Engineer: The surface this nanobody covers is a pair of helices and an adjoining loop on the molybdopterin synthase catalytic subunit from Thermodesulfobacteriota.

The target is: MFKVISSAEEMPSLDSLIQEINEKAQGKIGLVFSYTGIVREYSRNGTKVKGVRIKVDRDKLAEIIEEAQKLPGIFEVRAFVREGELKVGDYVMRLVGAGDFRDNVINSLTNVLNQIKESVTYKEEIPA

The starting binder, numbered sequentially rather than by an antibody scheme, is: EVQLVESGGGLVQAGGSLRLSCVASGINANLYVMAWYRQPPGNERDWVATIADDITKYADSVKGRFTVSRDNAKNTLYLQMNSLEPEDTATYYCWDFINRIWGQGTLVTVSS

Modelled complex:
């Protein structure tokens, strides 16, 4: 499951997501692993930043998340990606993966996260 | 710059077996997270199987009949297809999940 949300919408809480997934899984999962991206006050090169503008390729996100459900050991992957203008401290993305064993889930989610960052999200930093 | 080349397709009688190969090449070529898909004539592409590291997952329609494996020394992904049925007729593609690259496909025809 995935959702593109506006910069004004709140991210779903991790606690509610974990509880919902665990109830659905009925004992078939051994962990939930998550990533939350946050807007920093500086770029990778150290330049001061007051915000970012994010555009999301919805078709590519859908493809990546559907493919992720097919990974061995995965019960469910959920992604929430914000689009629009975000301020320092805002949540950019929440990616949640649930599955059977630690290595399967962590490795799979890392691969999914990398693909989202490489081909789904287009970030323009707003200088301070 | 990763390339995938499938081979081993052909005509086979129902109940028969076939082994497909997918050879990976290029600087960042690896077979860590790979999948097989198939496209029946005139239809959409269907997922067949995925391998991640040494763990596998299969579509219900092929479970018990197909086995995916790989040989890292040869940079080759395999699909062993047993007990073939006419509905297995399709062009079979390998897919690199990491690099998001398709092979050219290899045609499998299963006759009754």
């Amino acid at each position: 499951m995935f959702k593109v949300i506006s910069s004004a919408e709140e991210m779903p809480s991790l606690d509610s997501l974990i509880q919902e997934i665990n109830e659905k899984a009925q004992g078939k999962i051994g962990l939930v692993f998550s990533y939350t991206g946050i807007v920093r006050e500086y770029s990778r090169n150290g330049t001061k930043v007051k915000g970012v503008r994010i555009k999301v390729d919805r078709d590519k996100l859908a493809e990546i998340i559907e493919e992720a459900q097919k990974l061995p050991g995965i019960f469910e992957v959920r992604a929430f990606v914000r689009e629009g203008e975000l301020k320092v401290g805002d949540y950019v993305m929440r990616l949640v993966g649930a599955g059977d064993f630690r290595d399967n889930v962590i490795n799979s989610l890392t691969n999914v996260l990398n693909q989202i960052k490489e081909s789904v999200t287009y970030k323009e930093e707003i200088p301070a | 710059e990763v390339q995938l080349v499938e081979s081993g397709g052909g005509l086979v009688q129902a109940g028969g077996s076939l082994r497909l190969s997918c050879v990976a090449s290029g600087i960042n070529a690896n077979l860590y997270v790979m999948a097989w898909y198939r496209q029946p004539p005139g239809n959409e592409r269907d997922w067949v199987a995925t391998i991640a590291d040494d763990i596998t997952k299969y579509a219900d329609s092929v479970k018990g009949r197909f086995t995916v494996s790989r040989d890292n020394a040869k940079n080759t992904l395999y699909l062993q297809m047993n007990s073939l049925e006419p509905e297995d007729t399709a062009t079979y593609y390998c897919w690199d999940f990491i690099n998001r690259i398709w092979g050219q496909g290899t045609l499998v025809t299963v006759s009754s």

Analyst: Binder CDR3 lies against target Glu63, Glu67 and Gln115, and CDR2 against the loop's Pro72. Every structure and outcome here is computed, and none comes from an assay.

Engineer: Binder Phe97 packs against target Glu67, Leu71 and Gln115, while Arg100 salt-bridges Glu63 and Glu67 and hydrogen-bonds to Gln115. Do F97R and R100P together weaken binding?

Analyst: Yes, greatly, by prediction. No reliable pose emerges. An aromatic ring and the salt bridges go together, so neither replacement takes the blame alone.

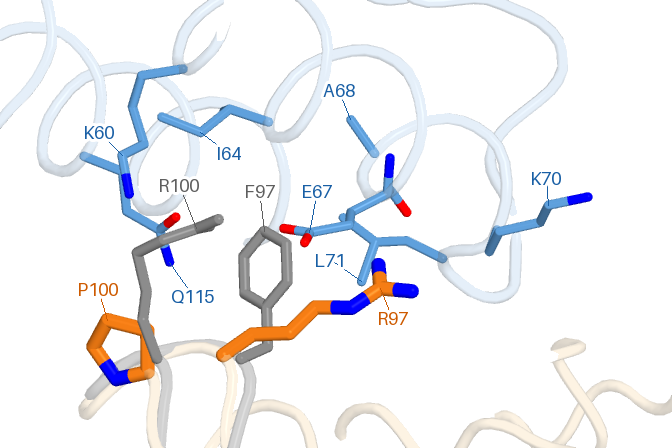
F97R and R100P overlaid on the earlier pose near Glu67, Leu71 and Gln115, with old side chains gray, new ones orange and target residues blue. Only one of the repeated predictions is pictured each time, with dashes for its possible hydrogen bonds; the text counts only contacts that most of the models share.

Engineer: Characterise R100I alone, at the arginine bridging those glutamates.

Analyst: Severely impaired predicted binding, again without a trustworthy pose. Isoleucine offers no charge, which this acidic patch probably needs.

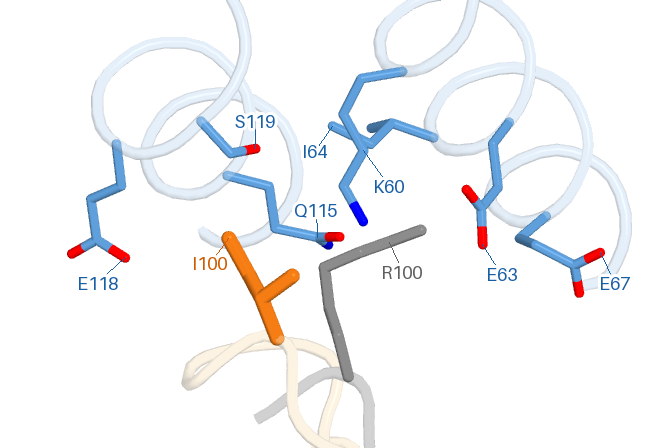
R100I with target Glu63, Glu67 and Gln115.

Engineer: Binder Ile55 rests on target Pro72. How does I55K alter the interaction?

Analyst: The modelled interaction is enhanced, making this mutant the incumbent, our best so far. Lysine still rests on Pro72, so the contacts do not explain the gain.

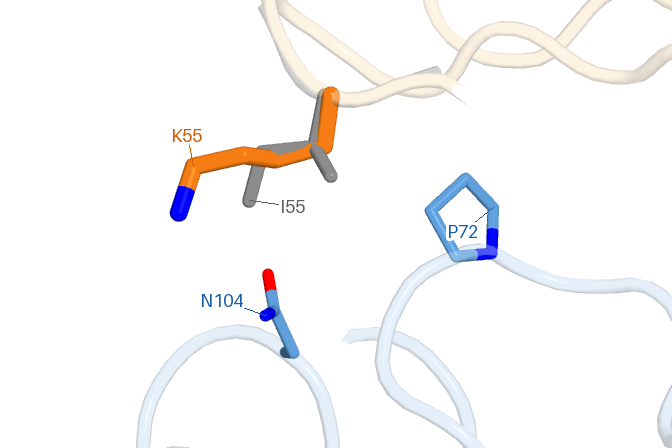
I55K with target Pro72 and Asn104.

Engineer: Binder Trp95 packs against target Glu67. What is the expected effect of W95Q?

Analyst: It is expected to diminish binding sharply, and the pose becomes uncertain. Glutamine, smaller and neutral, may hold Glu67 too poorly.

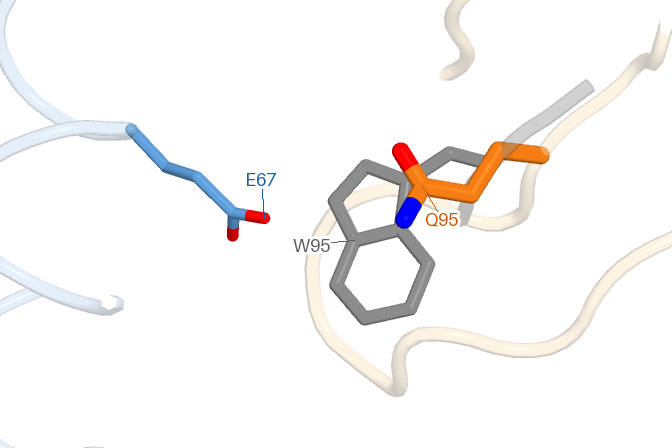
W95Q with target Glu67.

Engineer: Does K55L, replacing the lysine on target Pro72, make a weaker binder?

Analyst: Yes, far weaker in the prediction. Leucine keeps that contact, which suggests that hydrophobic packing alone is insufficient here.

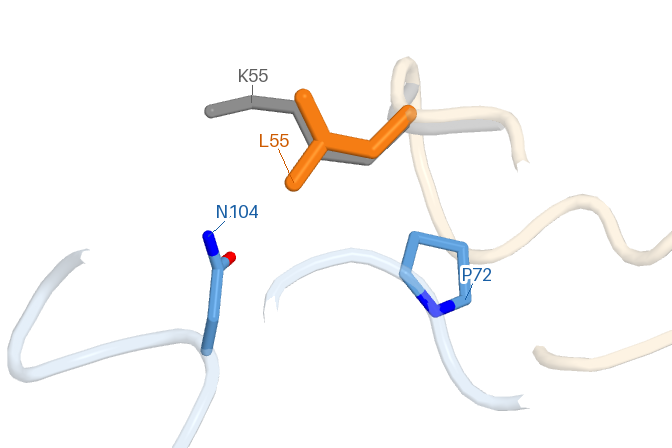
K55L with target Pro72 and Asn104.

Engineer: Binder Val33 grazes target Leu71 and Asn111, and Trp95 lies on Glu67. Characterise V33I with W95R.

Analyst: Improved predicted binding, and both enter the incumbent. Ile33 still only grazes its neighbours, while Arg95 salt-bridges Glu63 and Glu67. Charge pairing is a plausible cause, though this mutant cannot separate the replacements.

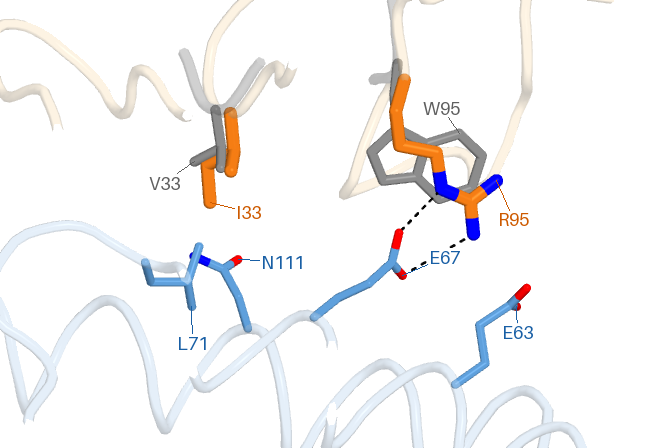
W95R and V33I with target Glu63, Glu67, Leu71 and Asn111.

Engineer: What does R95S, at that newly bridging arginine, do to the interaction?

Analyst: The computed interaction is diminished. Serine makes no lasting target contact, presumably being too short, and new packing of binder Phe97 on target Val112 does not compensate.

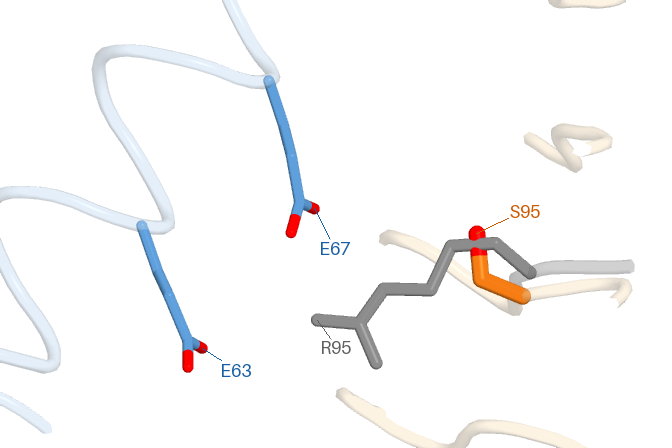
R95S with target Glu63 and Glu67.

Engineer: Binder Ile33 brushes target Leu71 and Asn111, and Thr56 brushes Pro72. What should I expect from I33Q with T56D?

Analyst: Expect much poorer binding. No dependable pose is found. Added polarity beside nonpolar residues may hurt, but either replacement could be responsible.

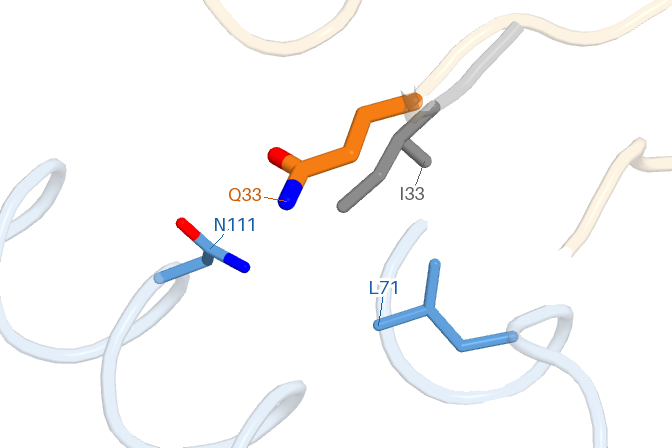
I33Q overlaid on the earlier pose, with target Leu71 and Asn111.

Engineer: Binder Ile98 packs against target Asn111. Is I98V weaker?

Analyst: Not weaker, just about equivalent by prediction, so the incumbent stays. Valine only skims Asn111 and Gln115, suggesting the lost packing matters little.

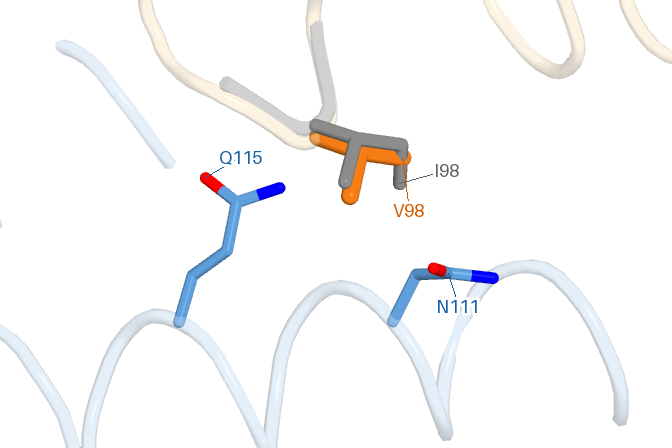
I98V with target Asn111 and Gln115.

Engineer: Binder Lys57 hydrogen-bonds to the target backbone at Gln69, Leu71 and Ile74, and packs on Lys70 and Pro72. Characterise K57A.

Analyst: Essentially unchanged predicted binding, and Lys57 stays. Alanine keeps only the Pro72 contact, so those hydrogen bonds appear dispensable, perhaps because water serves the backbone equally well.

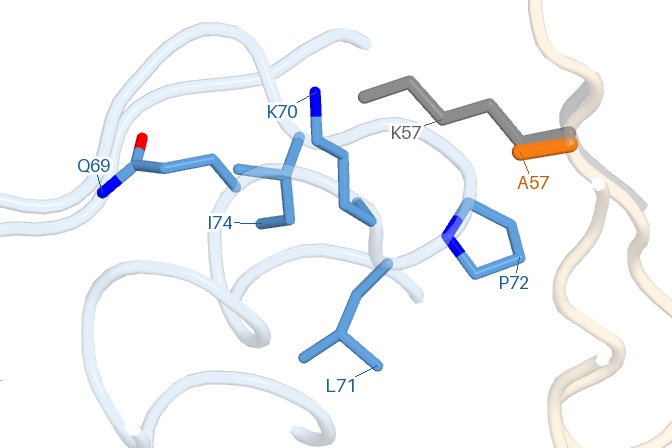
K57A with target Gln69, Lys70, Leu71, Pro72 and Ile74.

Engineer: Binder Arg100 pairs with both glutamates and touches target Ile64 and Gln115. How does R100W alter the interaction?

Analyst: The modelled interaction is greatly diminished, with no convincing pose. Bulk apparently cannot substitute for positive charge here.

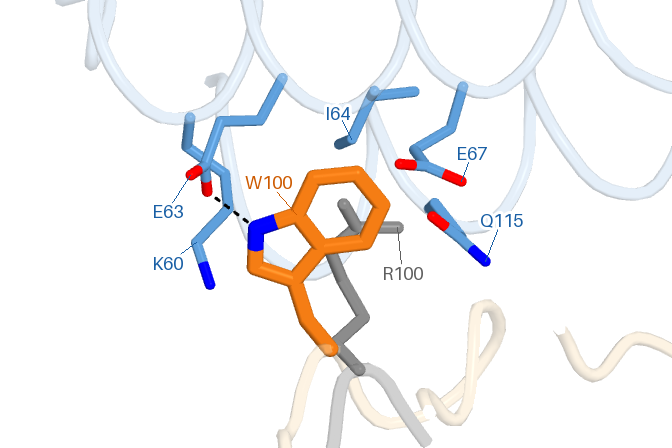
R100W with target Glu63, Ile64, Glu67 and Gln115.

Engineer: Binder Ala52 sits on target Pro72, and Arg95 bridges the glutamates. What is expected of A52M with R95W?

Analyst: Little effect is expected, and neither is kept. Met52 stays on Pro72, and Trp95 packs on Glu67 without salt bridges. Binder Phe97 trades target Leu71 for Asn111, which binder Ile98 releases. The replacements might offset each other, or both be neutral.

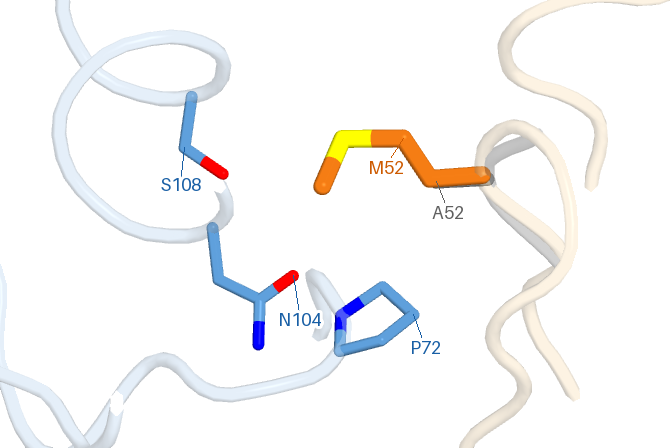
A52M with target Pro72, Asn104 and Ser108.

Engineer: Does K57L, at the lysine bonded to the target backbone, weaken binding?

Analyst: Yes, the prediction is far weaker, with no settled pose. Since alanine is tolerated, lost hydrogen bonds seem an insufficient explanation. Branched leucine may fit badly against the loop.

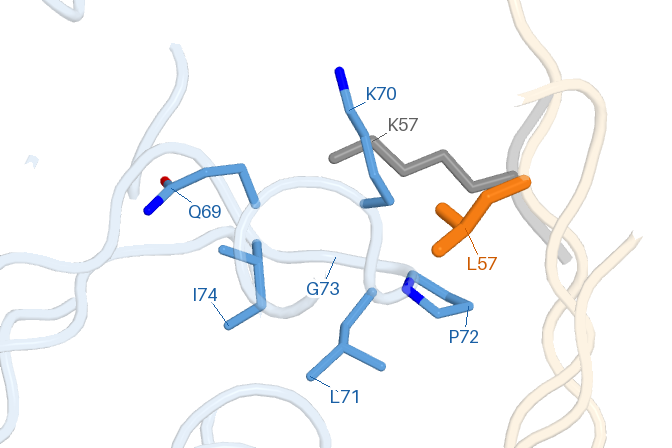
K57L overlaid on the earlier pose, with target Gln69 through Ile74.

Engineer: Characterise A52W alone, at the alanine on target Pro72.

Analyst: Improved predicted binding, giving a new incumbent. Tryptophan spans target Leu71, Pro72, Asn107 and Ser108. Its broad ring probably fills space between loop and helix, outweighing the contacts lost between binder Thr50 and Pro72, and between binder Phe97 and Gln115.

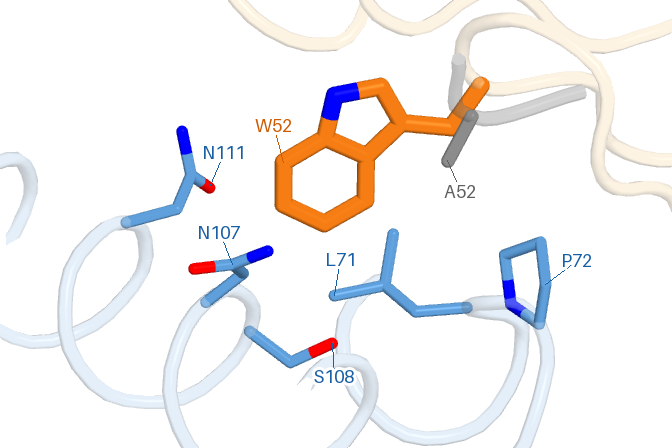
A52W with target Leu71, Pro72, Asn107 and Ser108.

Engineer: Binder Arg100 still holds target Glu63, Glu67 and Gln115. How does R100Y alter the interaction?

Analyst: The computed interaction is much diminished. Tyrosine packs on target Lys60 and Gln115 and keeps a hydrogen bond to the latter, which points to the missing salt bridges as the cause.

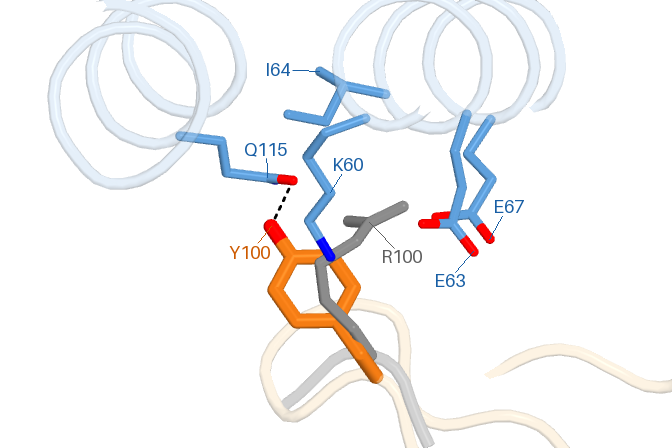
R100Y with target Lys60, Glu63, Glu67 and Gln115.

Engineer: Binder Asn28 and Asp53 have no persistent target contact. What is expected of N28G with D53N?

Analyst: They are expected to diminish binding. Neither new residue engages the target, and binder Phe97 even regains Gln115, so the contacts leave this loss unexplained.

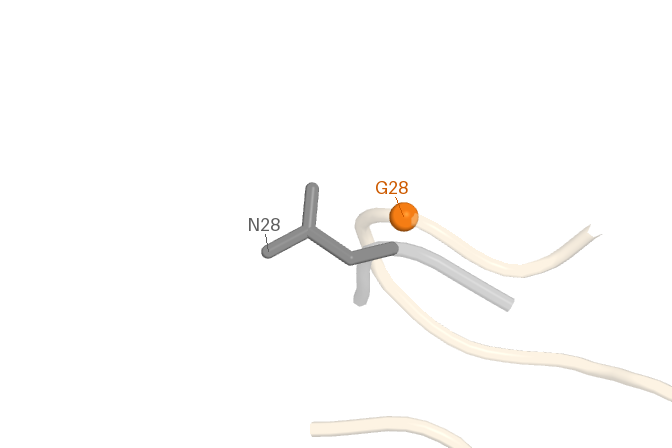
N28G, with no target residue near enough to draw.

Engineer: Binder Thr56 only grazes target Pro72. Is T56L weaker?

Analyst: Yes, weaker in the prediction. Leucine also just grazes Pro72, while binder Thr50 recovers its packing there and Phe97 its backbone hydrogen bond to target Gln115. Nothing in that accounts for the decline.

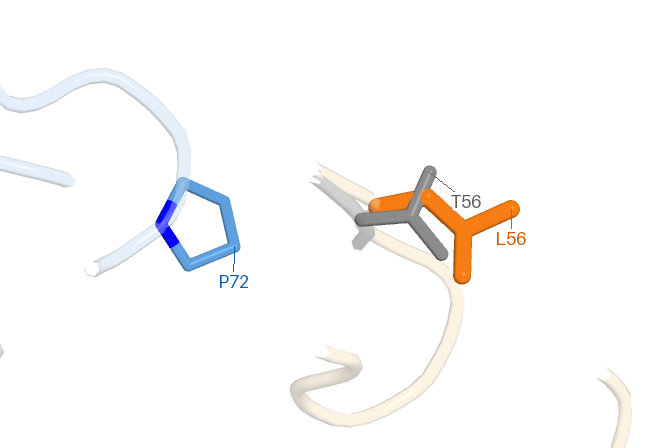
T56L with target Pro72.

Engineer: Binder Lys55 now packs on target Pro72 and Asn104, hydrogen-bonds to Asn104 and salt-bridges Asp103. Characterise K55S.

Analyst: Impaired predicted binding. Serine keeps only Pro72, and binder Arg100 loses its packing on Glu63. Lysine's reach and charge likely explain its advantage over serine, leucine and isoleucine alike.

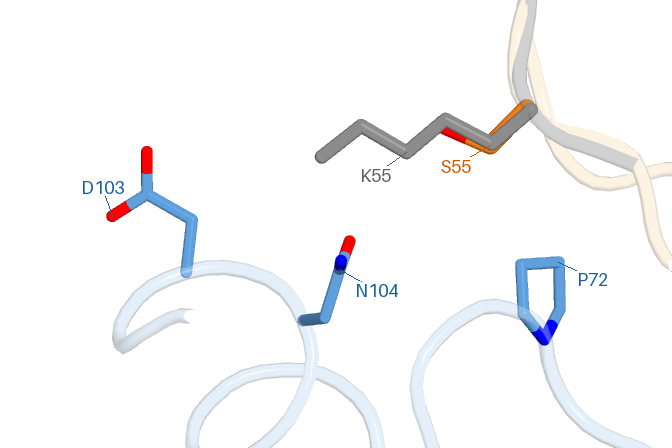
K55S with target Pro72, Asp103 and Asn104.

Engineer: Which design is best overall?

Analyst: The incumbent carrying V33I, A52W, I55K and W95R, with a confidently modelled interface and far better predicted binding than the start.

Its sequence is: EVQLVESGGGLVQAGGSLRLSCVASGINANLYIMAWYRQPPGNERDWVATIWDDKTKYADSVKGRFTVSRDNAKNTLYLQMNSLEPEDTATYYCRDFINRIWGQGTLVTVSS

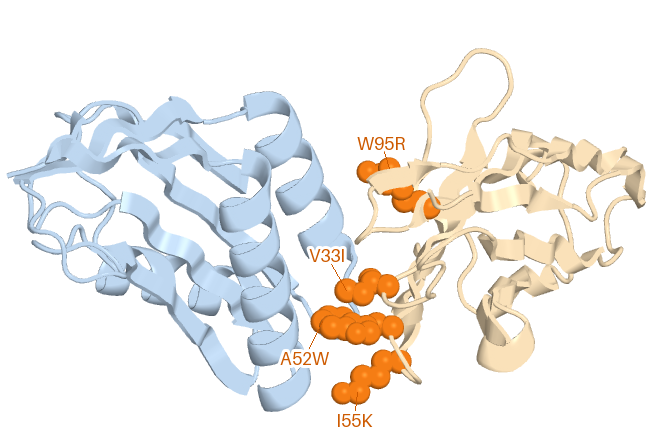
The final complex, target pale blue and binder pale orange, with side chains that differ from the start as orange spheres.

Engineer: What does this target want from a binder?

Analyst: The predictions favor positive charge facing its acidic residues, and broad packing around its loop. Binder Arg100 against target Glu63 and Glu67 tolerates none of the replacements tried. Position 95 needs a side chain that reaches Glu67: arginine is favored, though tryptophan can serve. Lys55 reaches across Pro72 to target Asp103 and Asn104, and Trp52 covers the surface from Leu71 to Ser108 where loop meets helix.

In support, binder Ile33 and Phe97 pack on target Leu71, and Trp47 on Lys70, although their individual contributions are not isolated. Binder position 98 accepts valine and 57 accepts alanine.

The predictions argue against uncharged residues at binder positions 100 and 55, glutamine or serine at 95, and leucine at 56 or 57. They also discourage assuming that residues with little or no target contact are free to change.